The target is the class Ib ribonucleoside-diphosphate reductase glutaredoxin subunit from Bacillaceae.

Target sequence: MTKQSVTIYSHDQSQKSQRLKEQLDVWGVNYKEKNITDNPNYLLELQKQGVFATPAIFIDDTCIEGLQLDRIKHELQI

Starting nanobody, numbered sequentially: EVQLVESGGGLVQAGESLRLSCAASGSTLPINNAGWYRQPPGKQREGVAAIFSDGLTSYAESVKGRFAISKANAKNTVYLQMNSLRPEDTAVYYCKVDIGLGDYWGQGTQVTVSS

Predicted structure:
């Protein structure tokens, strides 16, 4: 129903990144994953946004850093 | 439980160097990600550098080529080598480490660069 753009930046050795992906899957949220372990250029994208940690989720124009599940759920309107 | 001890700050002249240290204690879990942030006088806190467990590093454009982040895994310690310091680098510097699902912040250390 909701037509939001959802992108996450992740890192394989980040426990919080894995936890976020698991939760989004449980919620049935479609998202694009930019995995820094697979492509370090994604870290440059985060650096330009002033973000220096993973995970980071972008829901349309809103960036939420870390494992803030209550905020993320609210922003996703679910 | 997890405690971070920051050290190495102080007053220096422009062009000089400082090395900040951040030692983590109280955890048996590995550090997933570590970084340095700074808060200049009257400004919001900003990211400076990060290092990931696989050794990948990231830097703010304003410090690239002058600052180097590193870690000593055996000591659970993260370092920030700050070279060619400028008055604009004056700030309280904070260490942040991610361990497990938790985020931990140091109390901050003052770095003052005089002209």
């Amino acid at each position: 129903m909701t037509k939001q753009s959802v992108t996450i930046y992740s890192h394989d050795q980040s426990q919080k990144s894995q936890r976020l992906k698991e939760q989004l899957d449980v919620w049935g949220v479609n998202y694009k994953e930019k995995n820094i372990t697979d492509n370090p250029n994604y870290l440059l994208e985060l650096q330009k946004q002033g973000v220096f940690a993973t995970p980071a989720i972008f829901i349309d124009d809103t960036c939420i850093e870390g494992l803030q599940l209550d905020r993320i759920k609210h922003e996703l309107q679910i | 439980e997890v405690q971070l001890v920051e050290s190495g700050g102080g007053l220096v002249q422009a062009g000089e160097s400082l090395r900040l240290s951040c030692a983590a204690s109280g955890s048996t879990l590995p550090i997933n990600n570590a970084g340095w942030y700074r808060q200049p006088p009257g400004k919001q806190r900003e990211g400076v550098a990060a290092i990931f467990s696989d050794g990948l590093t990231s830097y703010a454009e304003s410090v690239k080529g002058r600052f180097a982040i590193s870690k000593a895994n055996a000591k659970n310690t993260v370092y920030l080598q700050m070279n060619s310091l400028r008055p604009e680098d004056t700030a309280v510097y904070y260490c942040k480490v991610d361990i497990g699902l938790g985020d931990y912040w140091g109390q901050g250390t003052q770095v003052t660069v005089s002209s």

All structures and binding effects here are computed, not measured.

## Trial 1: S58N

Problem: Does S58N weaken the predicted interaction between binder and target?

Solution: Yes, the modelled interaction weakens. In the binder's CDR2, serine rests against target L43 and F52. Asparagine trades L43 for Q47, and binder E61 replaces the Y59 backbone as Q47's hydrogen-bond partner. The larger amide may fit this partly hydrophobic patch less well.

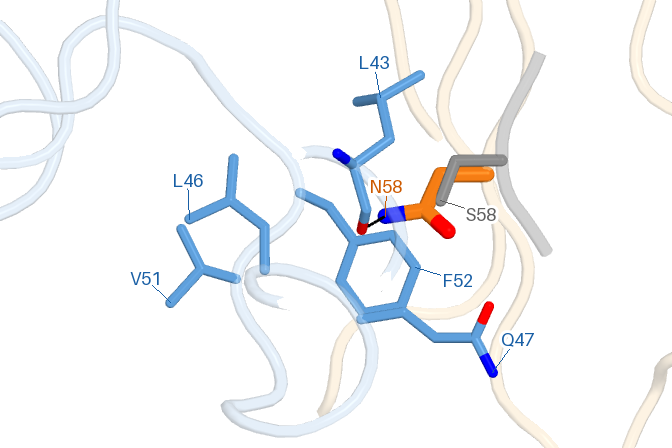
S58N near target L43, Q47 and F52, with the old side chain gray, the new one orange and target residues blue. Each close-up shows one of several predicted models, with close polar atoms joined by dashes; the text follows the consensus of the predictions, so the two can differ.

## Trial 2: L101V and D103E

Problem: Should I expect L101V with D103E to boost binding?

Solution: No, expect a steep decline. In CDR3, glutamate keeps aspartate's salt bridge to target K16, but valine touches only target Q15, where leucine also reaches K16. The shorter reach may matter, though neither mutation is tested alone.

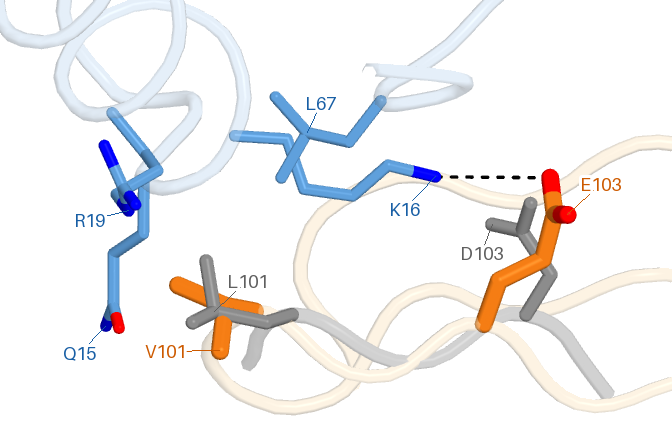
L101V and D103E beside target Q15 and K16.

## Trial 3: F52E

Problem: Does F52E compromise predicted binding relative to the parent sequence?

Solution: Yes, severely in the model. The binder's CDR2 phenylalanine nestles among target H11, L43 and T54, while the glutamate variant has no reliable placement. Swapping a sheltered ring for a charge probably costs both packing and hydration.

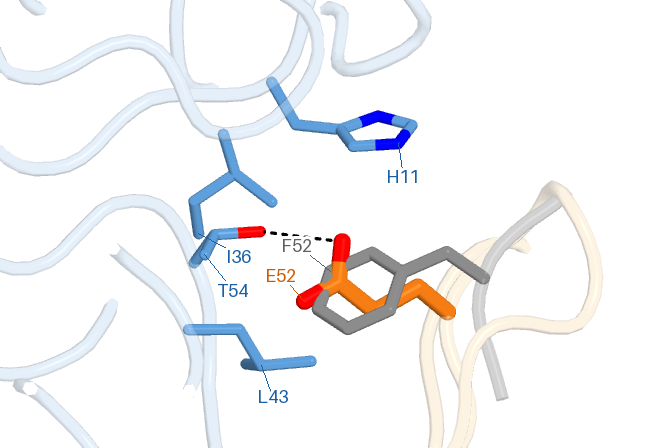
F52E among target H11, I36, L43 and T54.

## Trial 4: S53H, D98W and G100T

Problem: Tighter or looser predicted binding after S53H, D98W and G100T?

Solution: Much looser, by prediction. In the parent sequence, S53 hydrogen-bonds to target Q13, D98 forms a salt bridge with target K16, and G100 grazes target Q15 and K16. The variant's position is uncertain, so the lost charge and added bulk are only suspects.

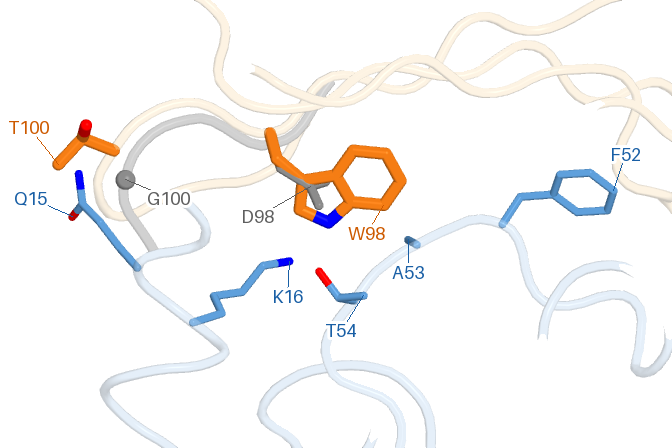
D98W and G100T overlaid on the earlier design's pose, near target Q15 and K16.

## Trial 5: A50F

Problem: Does A50F weaken the modelled interaction?

Solution: Yes, it is predicted to weaken sharply. This CDR2 alanine sits against the ring of target F52. With phenylalanine there is no convincing docking arrangement, perhaps because a second ring will not fit.

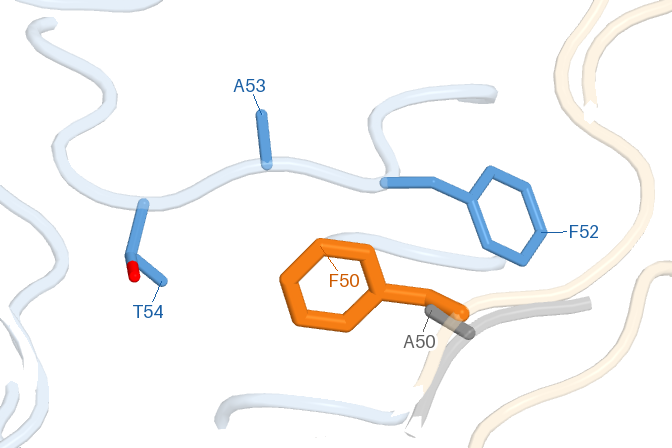
A50F facing target F52, A53 and T54.

## Trial 6: N32Y

Problem: Should I expect N32Y to boost binding?

Solution: No, expect little change. The CDR1 asparagine only brushes target Q13 and Q15, whereas tyrosine lies against target Q13 and S14. Extra contact with this polar surface apparently earns little, and the starting design remains the parent sequence.

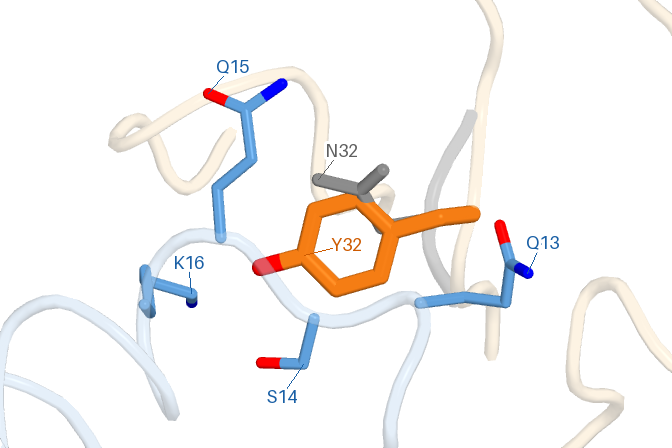
N32Y alongside target Q13, S14 and Q15.

## Trial 7: N32Q and Y59K

Problem: Do N32Q and Y59K compromise predicted binding relative to the parent sequence?

Solution: No, they are a predicted improvement, and both carry forward. Glutamine, one carbon longer than asparagine, contacts target Q15 and hydrogen-bonds to its backbone. In CDR2, position 59 keeps its bond to target Q47, which uses the binder's backbone. The new bond is a plausible explanation, but lysine may contribute too.

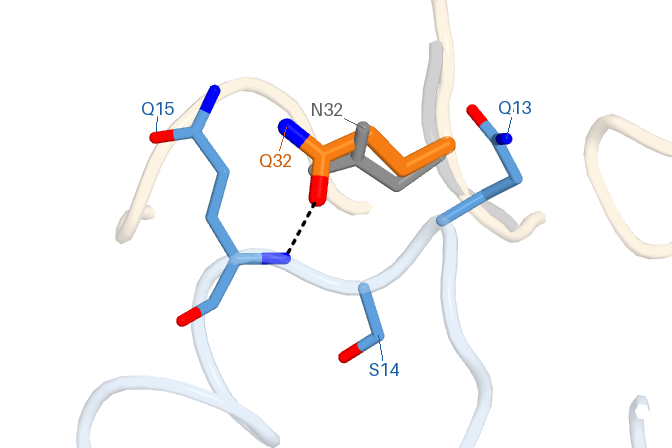
N32Q next to target Q13, S14 and Q15.

## Trial 8: Q32D and S53D

Problem: Tighter or looser predicted binding after Q32D and S53D?

Solution: Far looser in the model. D32 loses glutamine's hydrogen bond and scarcely reaches target Q15. D53 leans on target Q13, which serine only skims. Both new carboxylates lack hydrogen bonds to the target, which may leave their loss of water unpaid.

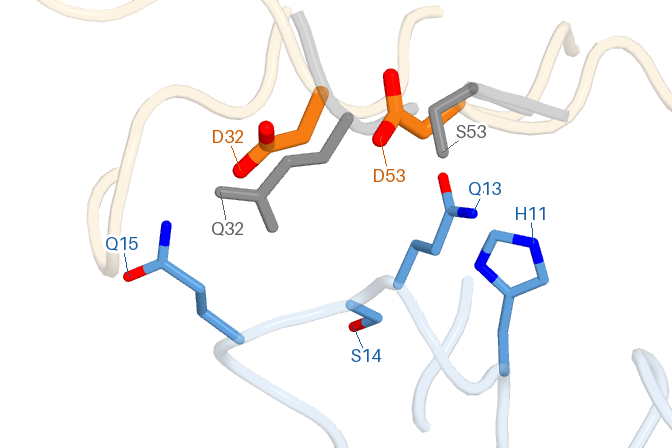
Q32D and S53D around target H11, Q13 and Q15.

## Trial 9: S53D, G100A and D103E

Problem: Do S53D, G100A and D103E weaken the modelled interaction?

Solution: Yes, the predicted interaction weakens. D53 again settles against target Q13, A100 stays as peripheral as glycine, and E103 retains the salt bridge to target K16. The unchanged binder Q32 loses its bond to target Q15, a possible cost that cannot be pinned on one mutation.

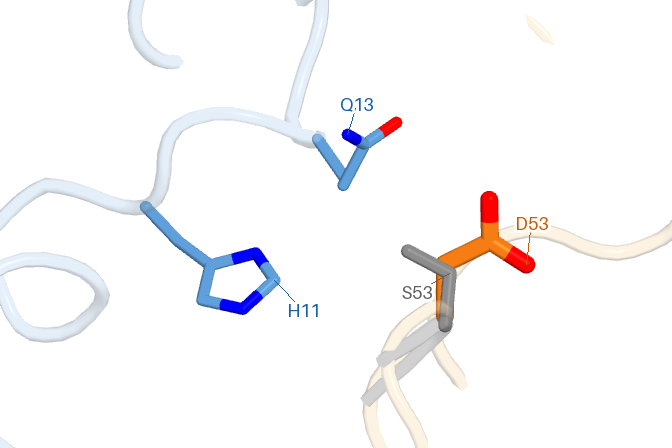
S53D beside target H11 and Q13.

## Trial 10: N33F, K59Y and L101S

Problem: Should I expect N33F, K59Y and L101S to boost binding?

Solution: No, expect a decline. In CDR1, F33 adds target F52 to asparagine's contact with target A53, and Y59 keeps the backbone bond to target Q47. Serine, however, gives up L101's contacts with target Q15 and K16. That loss may outweigh the new ring contact.

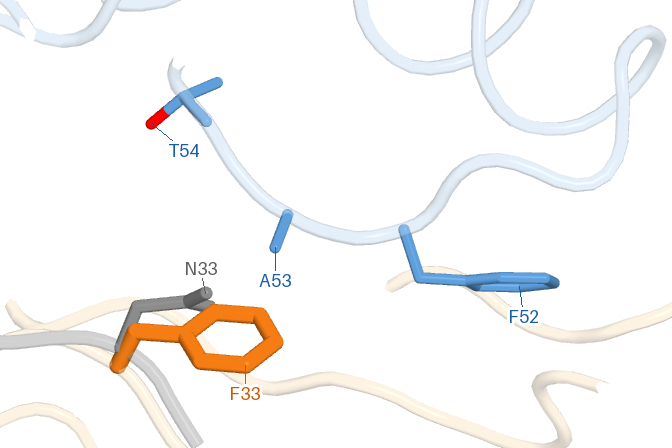
N33F near target F52, A53 and T54.

## Trial 11: S53D and D54L

Problem: Do S53D and D54L compromise predicted binding relative to the parent sequence?

Solution: Yes, heavily, according to the model. D53 gains hydrogen bonds to target H11 and T37, but L54 abandons aspartate's bond to H11 and hardly meets T37. Binder F52 also trades target H11 for A53. With gains and losses mixed, the contacts do not explain so large a drop.

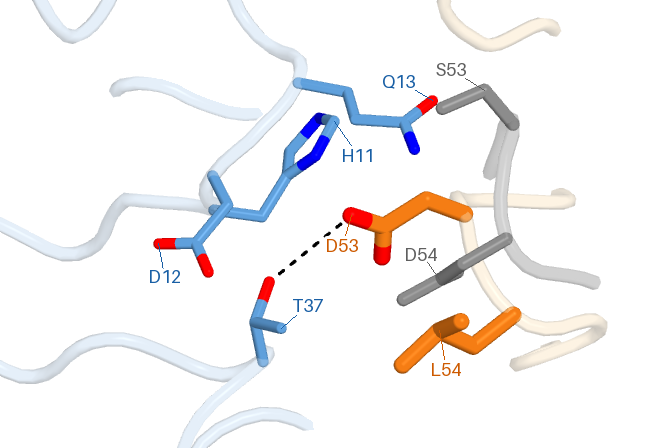
S53D and D54L near target H11, Q13 and T37.

## Trial 12: L56M, S58G and G100A

Problem: Tighter or looser predicted binding after L56M, S58G and G100A?

Solution: Considerably looser, as computed. In CDR2, methionine keeps leucine's contacts with target P40 and L43 and adds I36, while glycine nearly loses serine's with target L43 and Q47. A100 remains marginal, and binder Q32 loses its bond to target Q15. A gap at position 58 could be part of the cost.

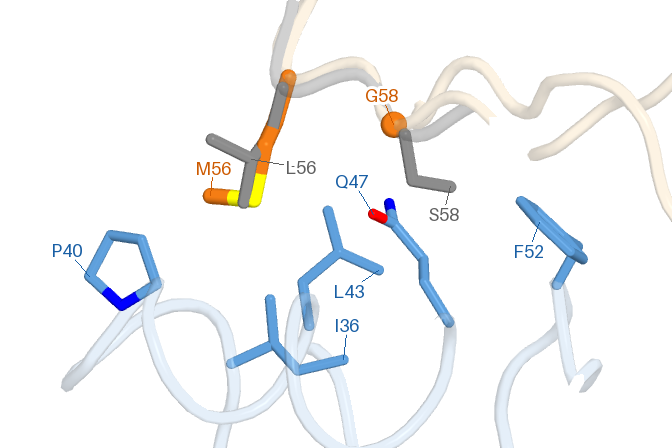
L56M and S58G against target P40, L43 and Q47.

## Trial 13: Q32D, N33E and S53D

Problem: Do Q32D, N33E and S53D weaken the modelled interaction?

Solution: No, the predicted interaction tightens, and all three enter the parent sequence. Where asparagine simply touches target A53, E33 hydrogen-bonds to target H11 and to both the side chain and backbone of T54. D32 keeps the bond to the backbone of target Q15 and contacts Q13 and S14. D53 bonds to target H11 and T37, while binder D54 releases H11.

Only N33E separates this variant from trial 8, so it makes the difference in this background. Glutamate's reach may anchor the loops so that both aspartates find partners.

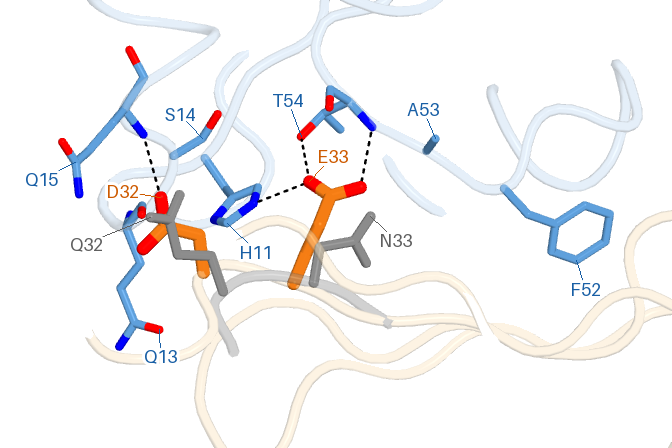
Q32D and N33E with target H11, Q13, Q15 and T54.

## Trial 14: D54L

Problem: Should I expect D54L to boost binding?

Solution: Yes, a boost is predicted, and L54 is kept. D54 now barely reaches target Q13, whereas leucine rests on target T37. Binder D53 exchanges its bond to target H11 for one to the Q13 backbone, though it also nears the like-charged target D12. Unlike in trial 11, the parent's D54 has no hydrogen bond to lose, so shedding its charge from an acidic loop may now help.

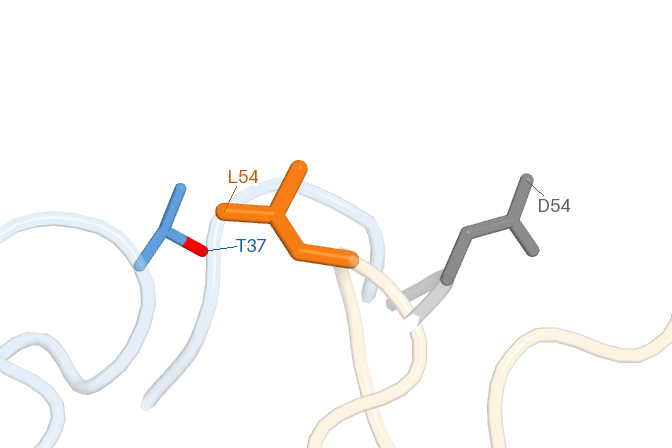
D54L beside target T37.

## Trial 15: S58D

Problem: Does S58D compromise predicted binding relative to the parent sequence?

Solution: Yes, the model says it does. Aspartate touches the same target L43, Q47 and F52 as serine, but binder framework residue Y37 loses its hydrogen bond to the backbone of target F52. As with asparagine, a larger polar group seems a poor fit here.

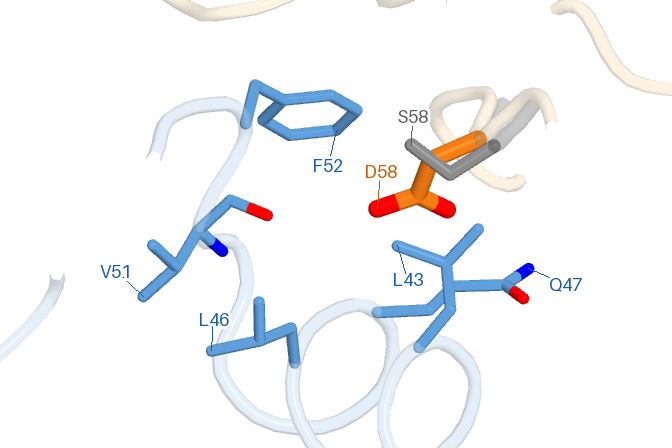
S58D among target L43, Q47 and F52.

## Trial 16: E33F and F52L

Problem: Tighter or looser predicted binding after E33F and F52L?

Solution: Much looser in the prediction. F33 contacts target F52, A53 and T54 but cannot make glutamate's hydrogen bonds. L52 keeps target H11 and L43 and gains I36, but loses A53 and T54. Binder D32 also loses its bond to target Q15. Dismantling the polar network is a likely cause, though the smaller leucine may share the blame.

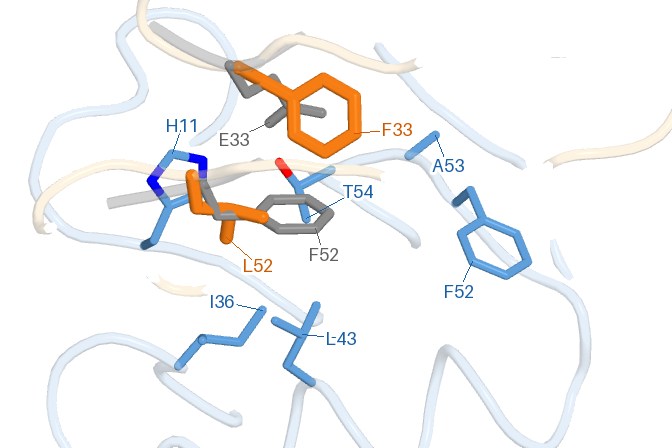
E33F and F52L around target H11, L43, F52 and T54.

## What this target wants

The best design comes from trial 14. It carries N32D, N33E, S53D, D54L and Y59K, and is predicted to bind far better than the start, with a confidently modelled interface.

Final sequence: EVQLVESGGGLVQAGESLRLSCAASGSTLPIDEAGWYRQPPGKQREGVAAIFDLGLTSKAESVKGRFAISKANAKNTVYLQMNSLRPEDTAVYYCKVDIGLGDYWGQGTQVTVSS

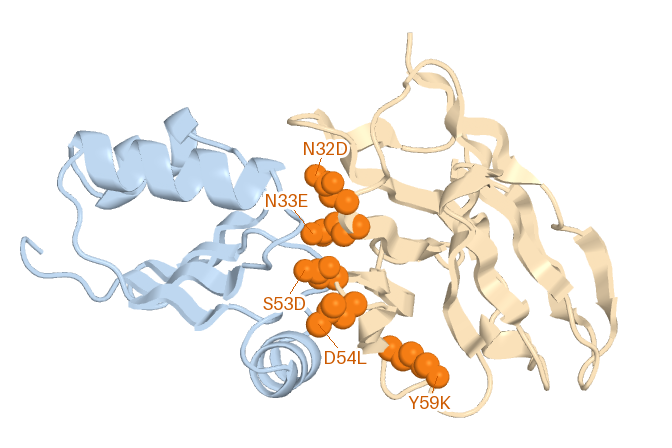
The final complex, with the target pale blue, the binder pale orange and side chains changed from the start as orange spheres.

The predictions favor a polar network centred on binder E33, which bonds to target H11 and T54. With it in place, binder D32 bonds to the backbone of target Q15, and D53 to target Q13 and T37. Leucine suits binder position 54 once aspartate there has no bond to make.

Beside this network, the models favor keeping the binder's aromatic F52 against target H11, L43 and T54, a small A50 against target F52, and serine at 58. In CDR3, they favor retaining D98 and D103 opposite target K16, with leucine at 101 against target Q15, R19 and L67, though these positions are only changed in combinations.

The predictions argue against charge at binder position 52, a ring at 50, asparagine or aspartate at 58, and adding the aspartates at 32 and 53 without E33.